# Editing a nanobody against an Actinomadura pentapeptide repeat protein

The nanobody covered a patch of a pentapeptide repeat-containing protein from Actinomadura, formed by a short helix near the end of the target sequence and the loops beside it. The surface combined a tryptophan and small nonpolar side chains with several arginines. None of these nanobodies was made or assayed, so every structure and outcome here was computed.

Target sequence: MSGPDLKGVNLLEANLRRTVLLDSALTGAHLTGADLEHANLANAVLHHANLKGVKLWGASLRGADLRGVIGMSEQQIRAVARVDERTRF

Starting nanobody: QVQLVESGGGLVQAGGSLRLSCAASGILSSDSINGWYRQAPGKERELVAGIGSSDGYAYYADSVKGRFTISRDNAKNTVYLQMNSLKPEDTAVYYCAAIEDSDDPTDYWGQGTQVTVSS

Numbering runs sequentially along each chain, without an antibody numbering scheme, and edits always refer to the binder. Each variant was built on the best design so far and compared with it.

## Y57D/S102D

In the binder's CDR2, Tyr57 lay against Gln75 and Arg78 of the target helix. In CDR3, Ser102 hydrogen-bonded through its backbone to target Arg62 and Arg82. With both changed to aspartate, predicted affinity rose, and the pair was carried forward.

Asp57 still touched Arg78, and Asp102 kept only the bond to Arg82. Binder Ile99 gained contact with Arg82 as Pro105 lost it. Negative charge plausibly suited this arginine-rich surface, although no new salt bridge formed and the two edits' contributions could not be separated.

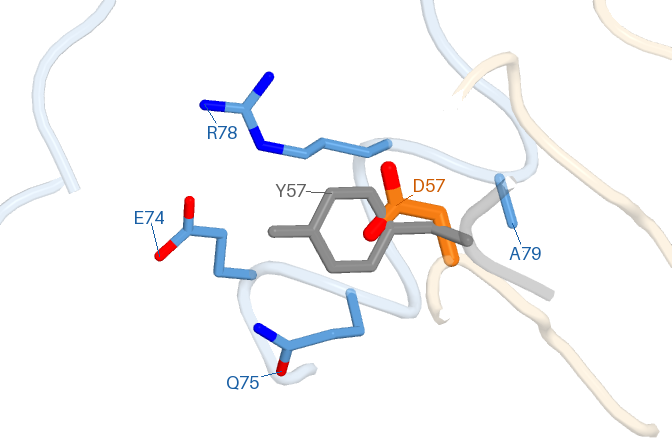
Y57D beside target Gln75 and Arg78, with the old side chain gray, the new one orange and target residues blue. Each close-up shows one of several predicted models, with close polar atoms joined by dashes; a bond that most other predictions lack is treated as absent in the text.

## I99T

Ile99 in CDR3 rested against target Trp57, Gly58 and Arg82. Threonine was predicted to be strongly deleterious, and the variant could not be placed reliably on the target. Its hydroxyl probably suited the indole of Trp57 much less than a hydrocarbon surface did.

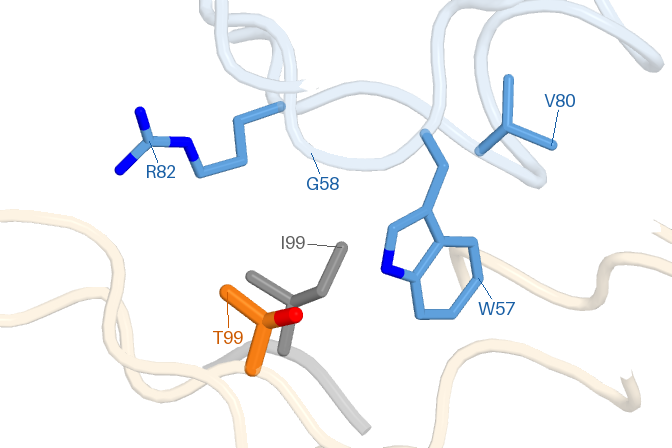
I99T laid onto the earlier pose, with target Trp57, Gly58 and Arg82.

## D102N

Binder Asp102 made a backbone hydrogen bond to target Arg82. Its neutral counterpart, asparagine, gave a poorer predicted binder. The backbone bond switched to Arg62. Because the shape hardly changed, losing a negative charge near these arginines was the likeliest cause.

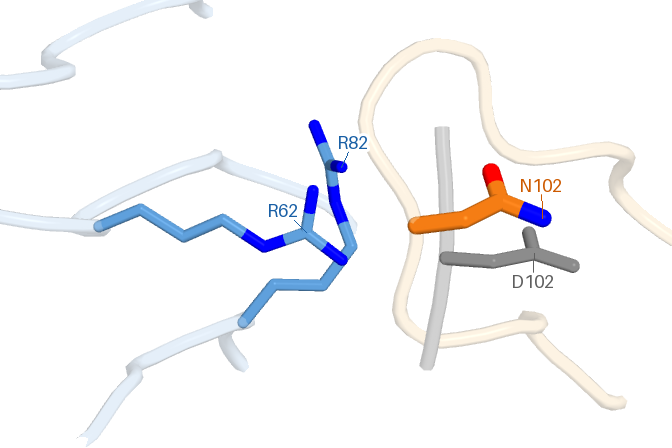
D102N with target Arg62 and Arg82.

## D57E

Binder Asp57 sat against target Arg78. When it was lengthened to glutamate, predicted affinity fell sharply. Glu57 reached Gln75 as well as Arg78, while binder Ile99 lost Arg82. These contacts hardly explained so large a drop, but charge alone was evidently insufficient, and the carboxylate's placement may have mattered.

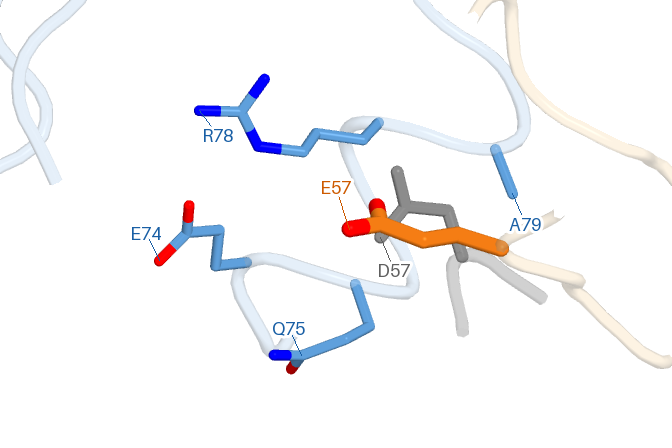
D57E with target Glu74, Gln75, Arg78 and Ala79.

## I33Y/G52W

Ile33 in CDR1 nestled among target Trp57, Val80, Ala81 and Arg82, while Gly52 in CDR2 grazed Arg78 and Ala79. Putting aromatics at both made a far poorer predicted binder, with no dependable model of the complex. Either ring could have crowded the end of the helix.

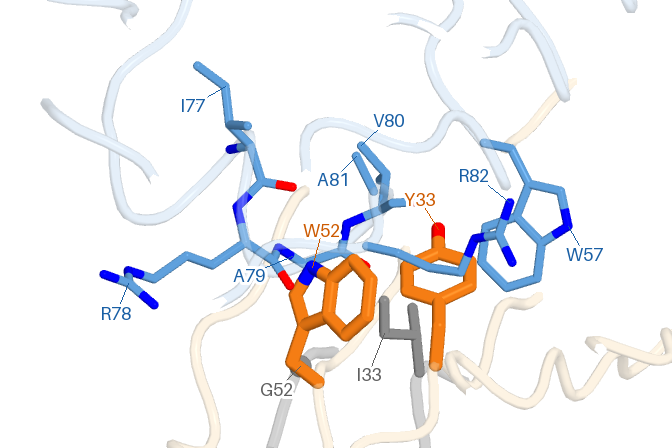
I33Y/G52W laid onto the earlier pose, with target Trp57 and Arg78 through Arg82.

## G50L

Gly50 in CDR2 only brushed target Ala79. With leucine there, predicted affinity was much lower, and the binding mode became uncertain. The slight contact probably reflected a close approach to the helix, with little room for a branched side chain.

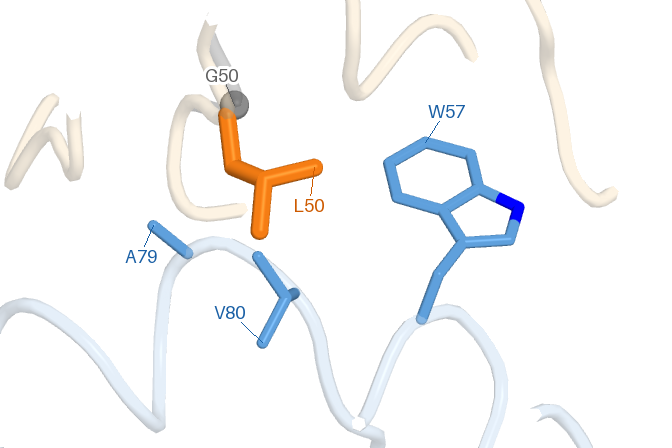
G50L laid onto the earlier pose, with target Trp57, Ala79 and Val80.

## I51W

The next binder residue, Ile51, also made only glancing contact with target Ala79. Tryptophan was predicted to be highly deleterious and yielded no convincing complex. This position usually faces into a nanobody's own fold, so an indole may have distorted CDR2.

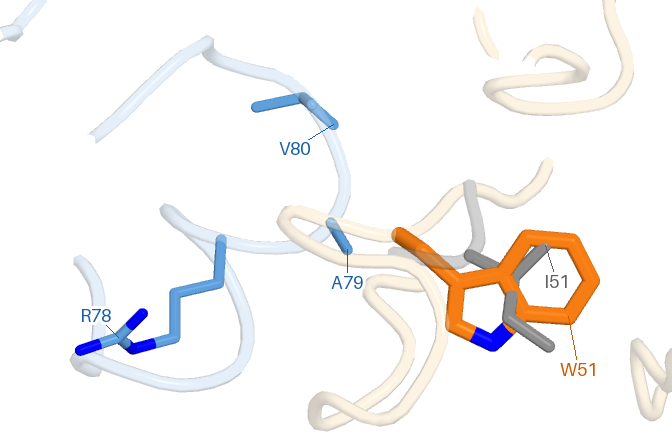
I51W laid onto the earlier pose, with target Arg78, Ala79 and Val80.

## I33F/Y59R/D102L

On the binder, Ile33 touched target Trp57 and Val80 through Arg82, Tyr59 leaned on Val80, and Asp102 bonded through its backbone to Arg82. Changing them to phenylalanine, arginine and leucine lowered predicted affinity steeply and left the pose unresolved. The variant enlarged a closely surrounded residue and became more positive opposite a basic surface. Any of the edits could have been responsible.

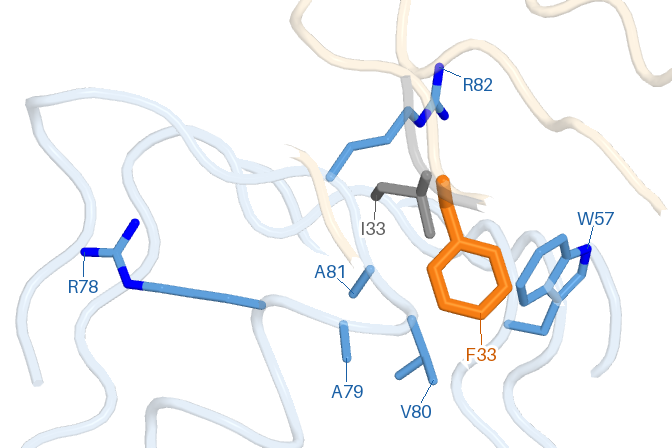
I33F laid onto the earlier pose, with target Trp57 and Arg78 through Arg82.

## N34L/Y59F/D107N

Asn34 in CDR1 skimmed target Trp57 and Ala79, Tyr59 in CDR2 contacted Val80, and Asp107 in CDR3 hydrogen-bonded to His38. The three edits together were predicted to be neutral and were not kept.

Leu34 stayed peripheral, and Phe59 spread across Met72, Gln76 and Val80. Asn107 touched His38 without the hydrogen bond, and binder Asp102 lost its bond to Arg82. Added packing may have offset the lost polar contacts.

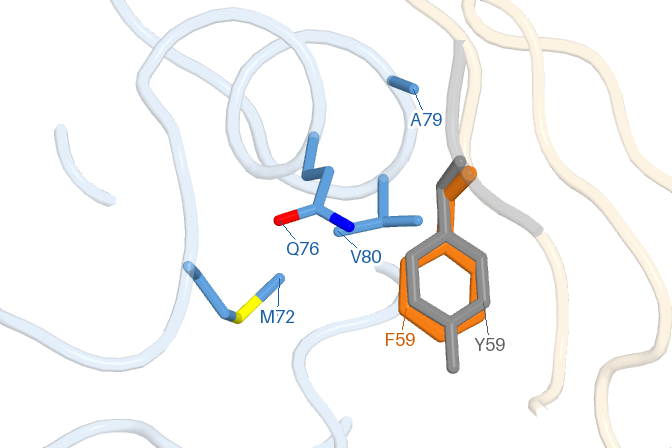
Y59F with target Met72, Gln76, Ala79 and Val80.

## A58N/A97Y/I99Y

Binder Ala58 lightly touched Gln75, Gln76 and Ala79 on the target helix. Ala97 and Ile99 both met target Trp57, with Ile99 also reaching Gly58 and Arg82. The combined variant was a much poorer predicted binder and had no trustworthy pose. The tyrosines may have overfilled the space around Trp57, though Asn58 could also have contributed.

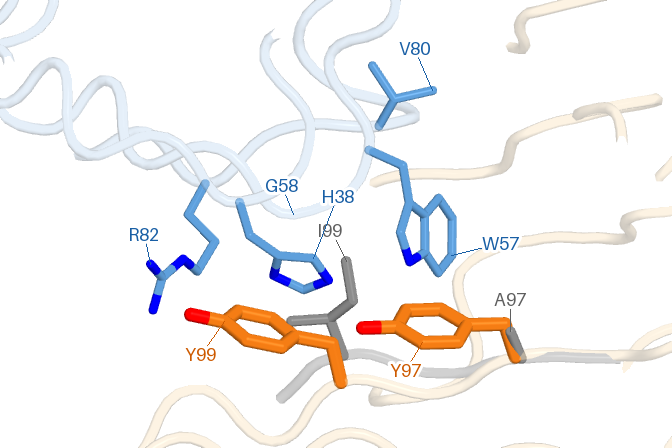
I99Y and A97Y laid onto the earlier pose, with target His38, Trp57, Gly58 and Arg82.

## I99V

Binder Ile99, in contact with target Trp57, Gly58 and Arg82, was shortened to valine. Predicted affinity was essentially unchanged, and isoleucine stayed. Val99 kept the same partners. Since valine and threonine are nearly the same shape, the contrast with I99T suggested that nonpolar character mattered more than the extra carbon.

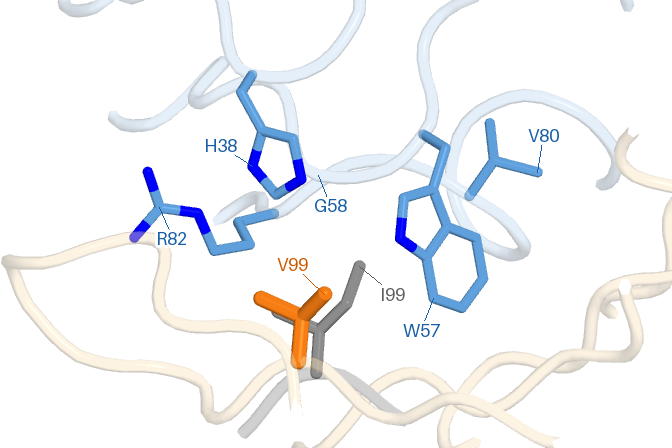
I99V with target Trp57, Gly58 and Arg82.

## G52A

Binder Gly52, at the edge of target Arg78 and Ala79, gained a methyl group. Predicted affinity dropped markedly. Ala52 made the same faint contacts, and binder Asp57 picked up Gln75, neither of which accounted for the loss.

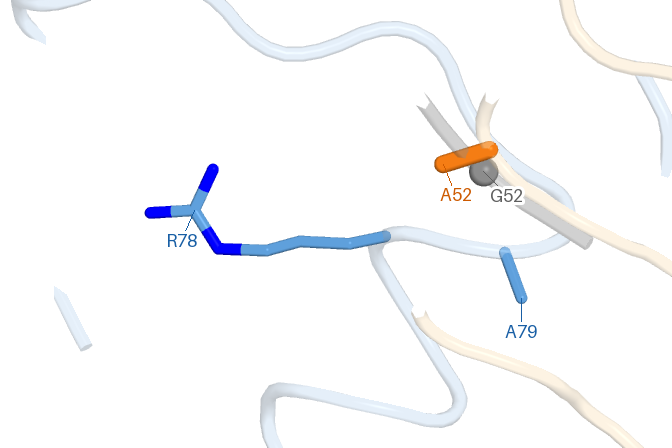
G52A with target Arg78 and Ala79.

## I51P

Binder Ile51, in marginal contact with target Ala79, became proline. The edit was predicted to be severely deleterious, and no clear binding mode emerged. Proline lacks an amide hydrogen and restricts the backbone, so it probably disturbed the strand that presented CDR2 to the helix.

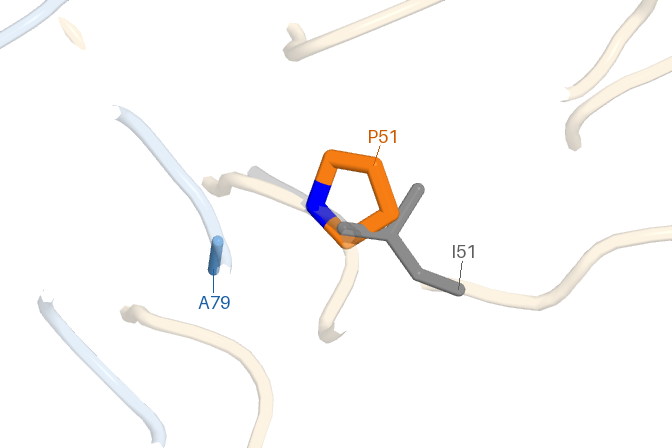
I51P laid onto the earlier pose, with target Ala79.

## G52R

Binder Gly52, with its slight contacts to target Arg78 and Ala79, was next replaced by arginine. This was predicted to be beneficial, and the variant became the best design so far.

Arg52 lay along Arg78 and hydrogen-bonded to the backbone of Arg78 and Ala81. Binder Asp55 and Asp57 now formed salt bridges with Arg78, and Asp57 touched Gln75, although Ile99 lost Gly58 and Arg82. Carbonyls exposed at the end of a helix are good partners for a guanidinium group, which alanine could not offer. The aspartates probably eased the repulsion between the arginines.

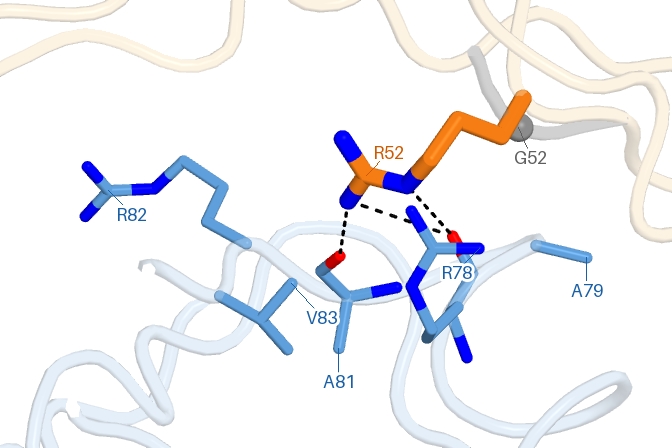
G52R with target Arg78, Ala79, Ala81 and Arg82.

## N34R/A98M/D103T

Asn34 in CDR1 and Ala98 in CDR3 both grazed target Trp57, while Asp103 formed a salt bridge with Arg62. With all three edited, predicted affinity was higher, and the set was carried forward.

Arg34 and Met98 remained marginal, and Thr103 gave up the salt bridge, only brushing Arg62 and Arg82. Binder Ile33 traded Arg82 for Ala79, and Ile99 regained Arg82. The interface may have settled slightly differently, but the contacts offered no clear explanation.

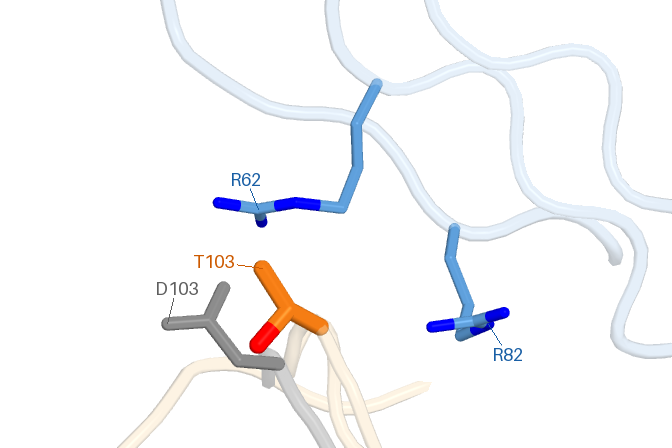
D103T with target Arg62 and Arg82.

## D57Y

Binder Asp57 now touched target Gln75 and formed a salt bridge with Arg78. Restoring the original tyrosine gave a poorer predicted binder. The ring contacted both residues but could not replace the charge pairing, which likely mattered with Arg52 nearby. A salt bridge between binder Arg45 and target Glu37 also disappeared.

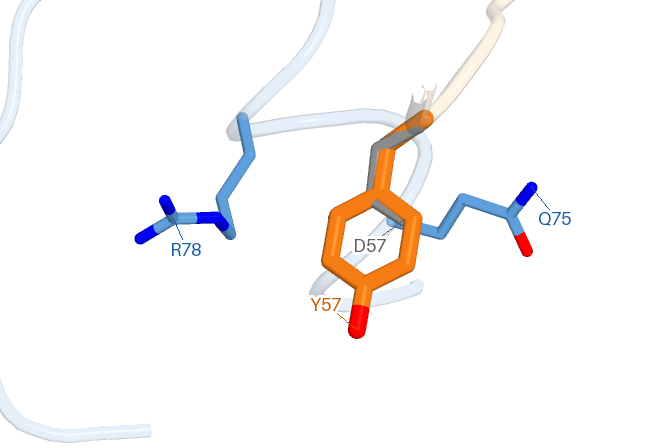
D57Y with target Gln75 and Arg78.

## R34Q

Binder Arg34 lay at the fringe of target Trp57 and Ala79. Glutamine made no appreciable difference to predicted affinity, so arginine stayed. Gln34 was equally peripheral, while Ile99 regained Gly58, and Asp102 contacted Arg82 and bonded to the backbone of Val83. The charge of Arg34 was therefore unlikely to explain the earlier gain.

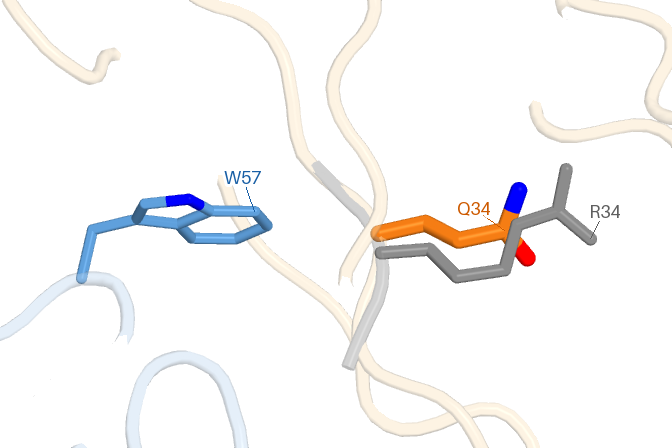
R34Q with target Trp57.

## The final design

The best design overall carried N34R, G52R, Y57D, A98M, S102D and D103T. Its predicted affinity was far higher than that of the starting nanobody, and its interface was modelled with confidence.

Final sequence: QVQLVESGGGLVQAGGSLRLSCAASGILSSDSIRGWYRQAPGKERELVAGIRSSDGDAYYADSVKGRFTISRDNAKNTVYLQMNSLKPEDTAVYYCAMIEDDTDPTDYWGQGTQVTVSS

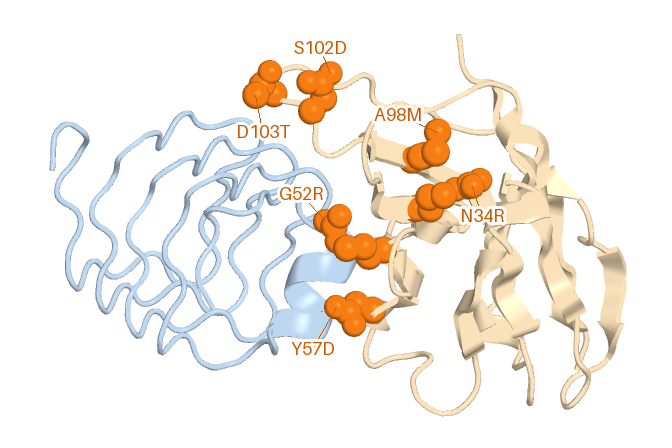
The final complex, with the target pale blue, the binder pale orange and the side chains that differ from the start as orange spheres.

## What this target wants from a binder

The predictions favored a close, largely nonpolar fit around target Trp57, supplied by binder Ile33, Tyr37, Leu47, Ala97 and Ile99. Position 99 accepted isoleucine or valine but not polar threonine. Every variant with an aromatic at 33, 97 or 99 fared badly, though always alongside other edits.

Along the target helix, they favored Gly50 and Ile51, whose backbone bonded to that of Ala79 in the final model. Leucine at 50, tryptophan or proline at 51, and alanine at 52 were all costly. Arginine at 52 reached the target backbone, with binder Asp55 and Asp57 pairing with target Arg78. Aspartate at 57 was preferred to both glutamate and tyrosine, and an aromatic at 59 covered target Met72, Gln76 and Val80.

Near target Arg62 and Arg82, the predictions favored aspartate over asparagine at binder position 102, while the salt bridge from 103 appeared dispensable. Position 34 tolerated varied side chains, but light contact elsewhere was a poor guide to where bulk could be added.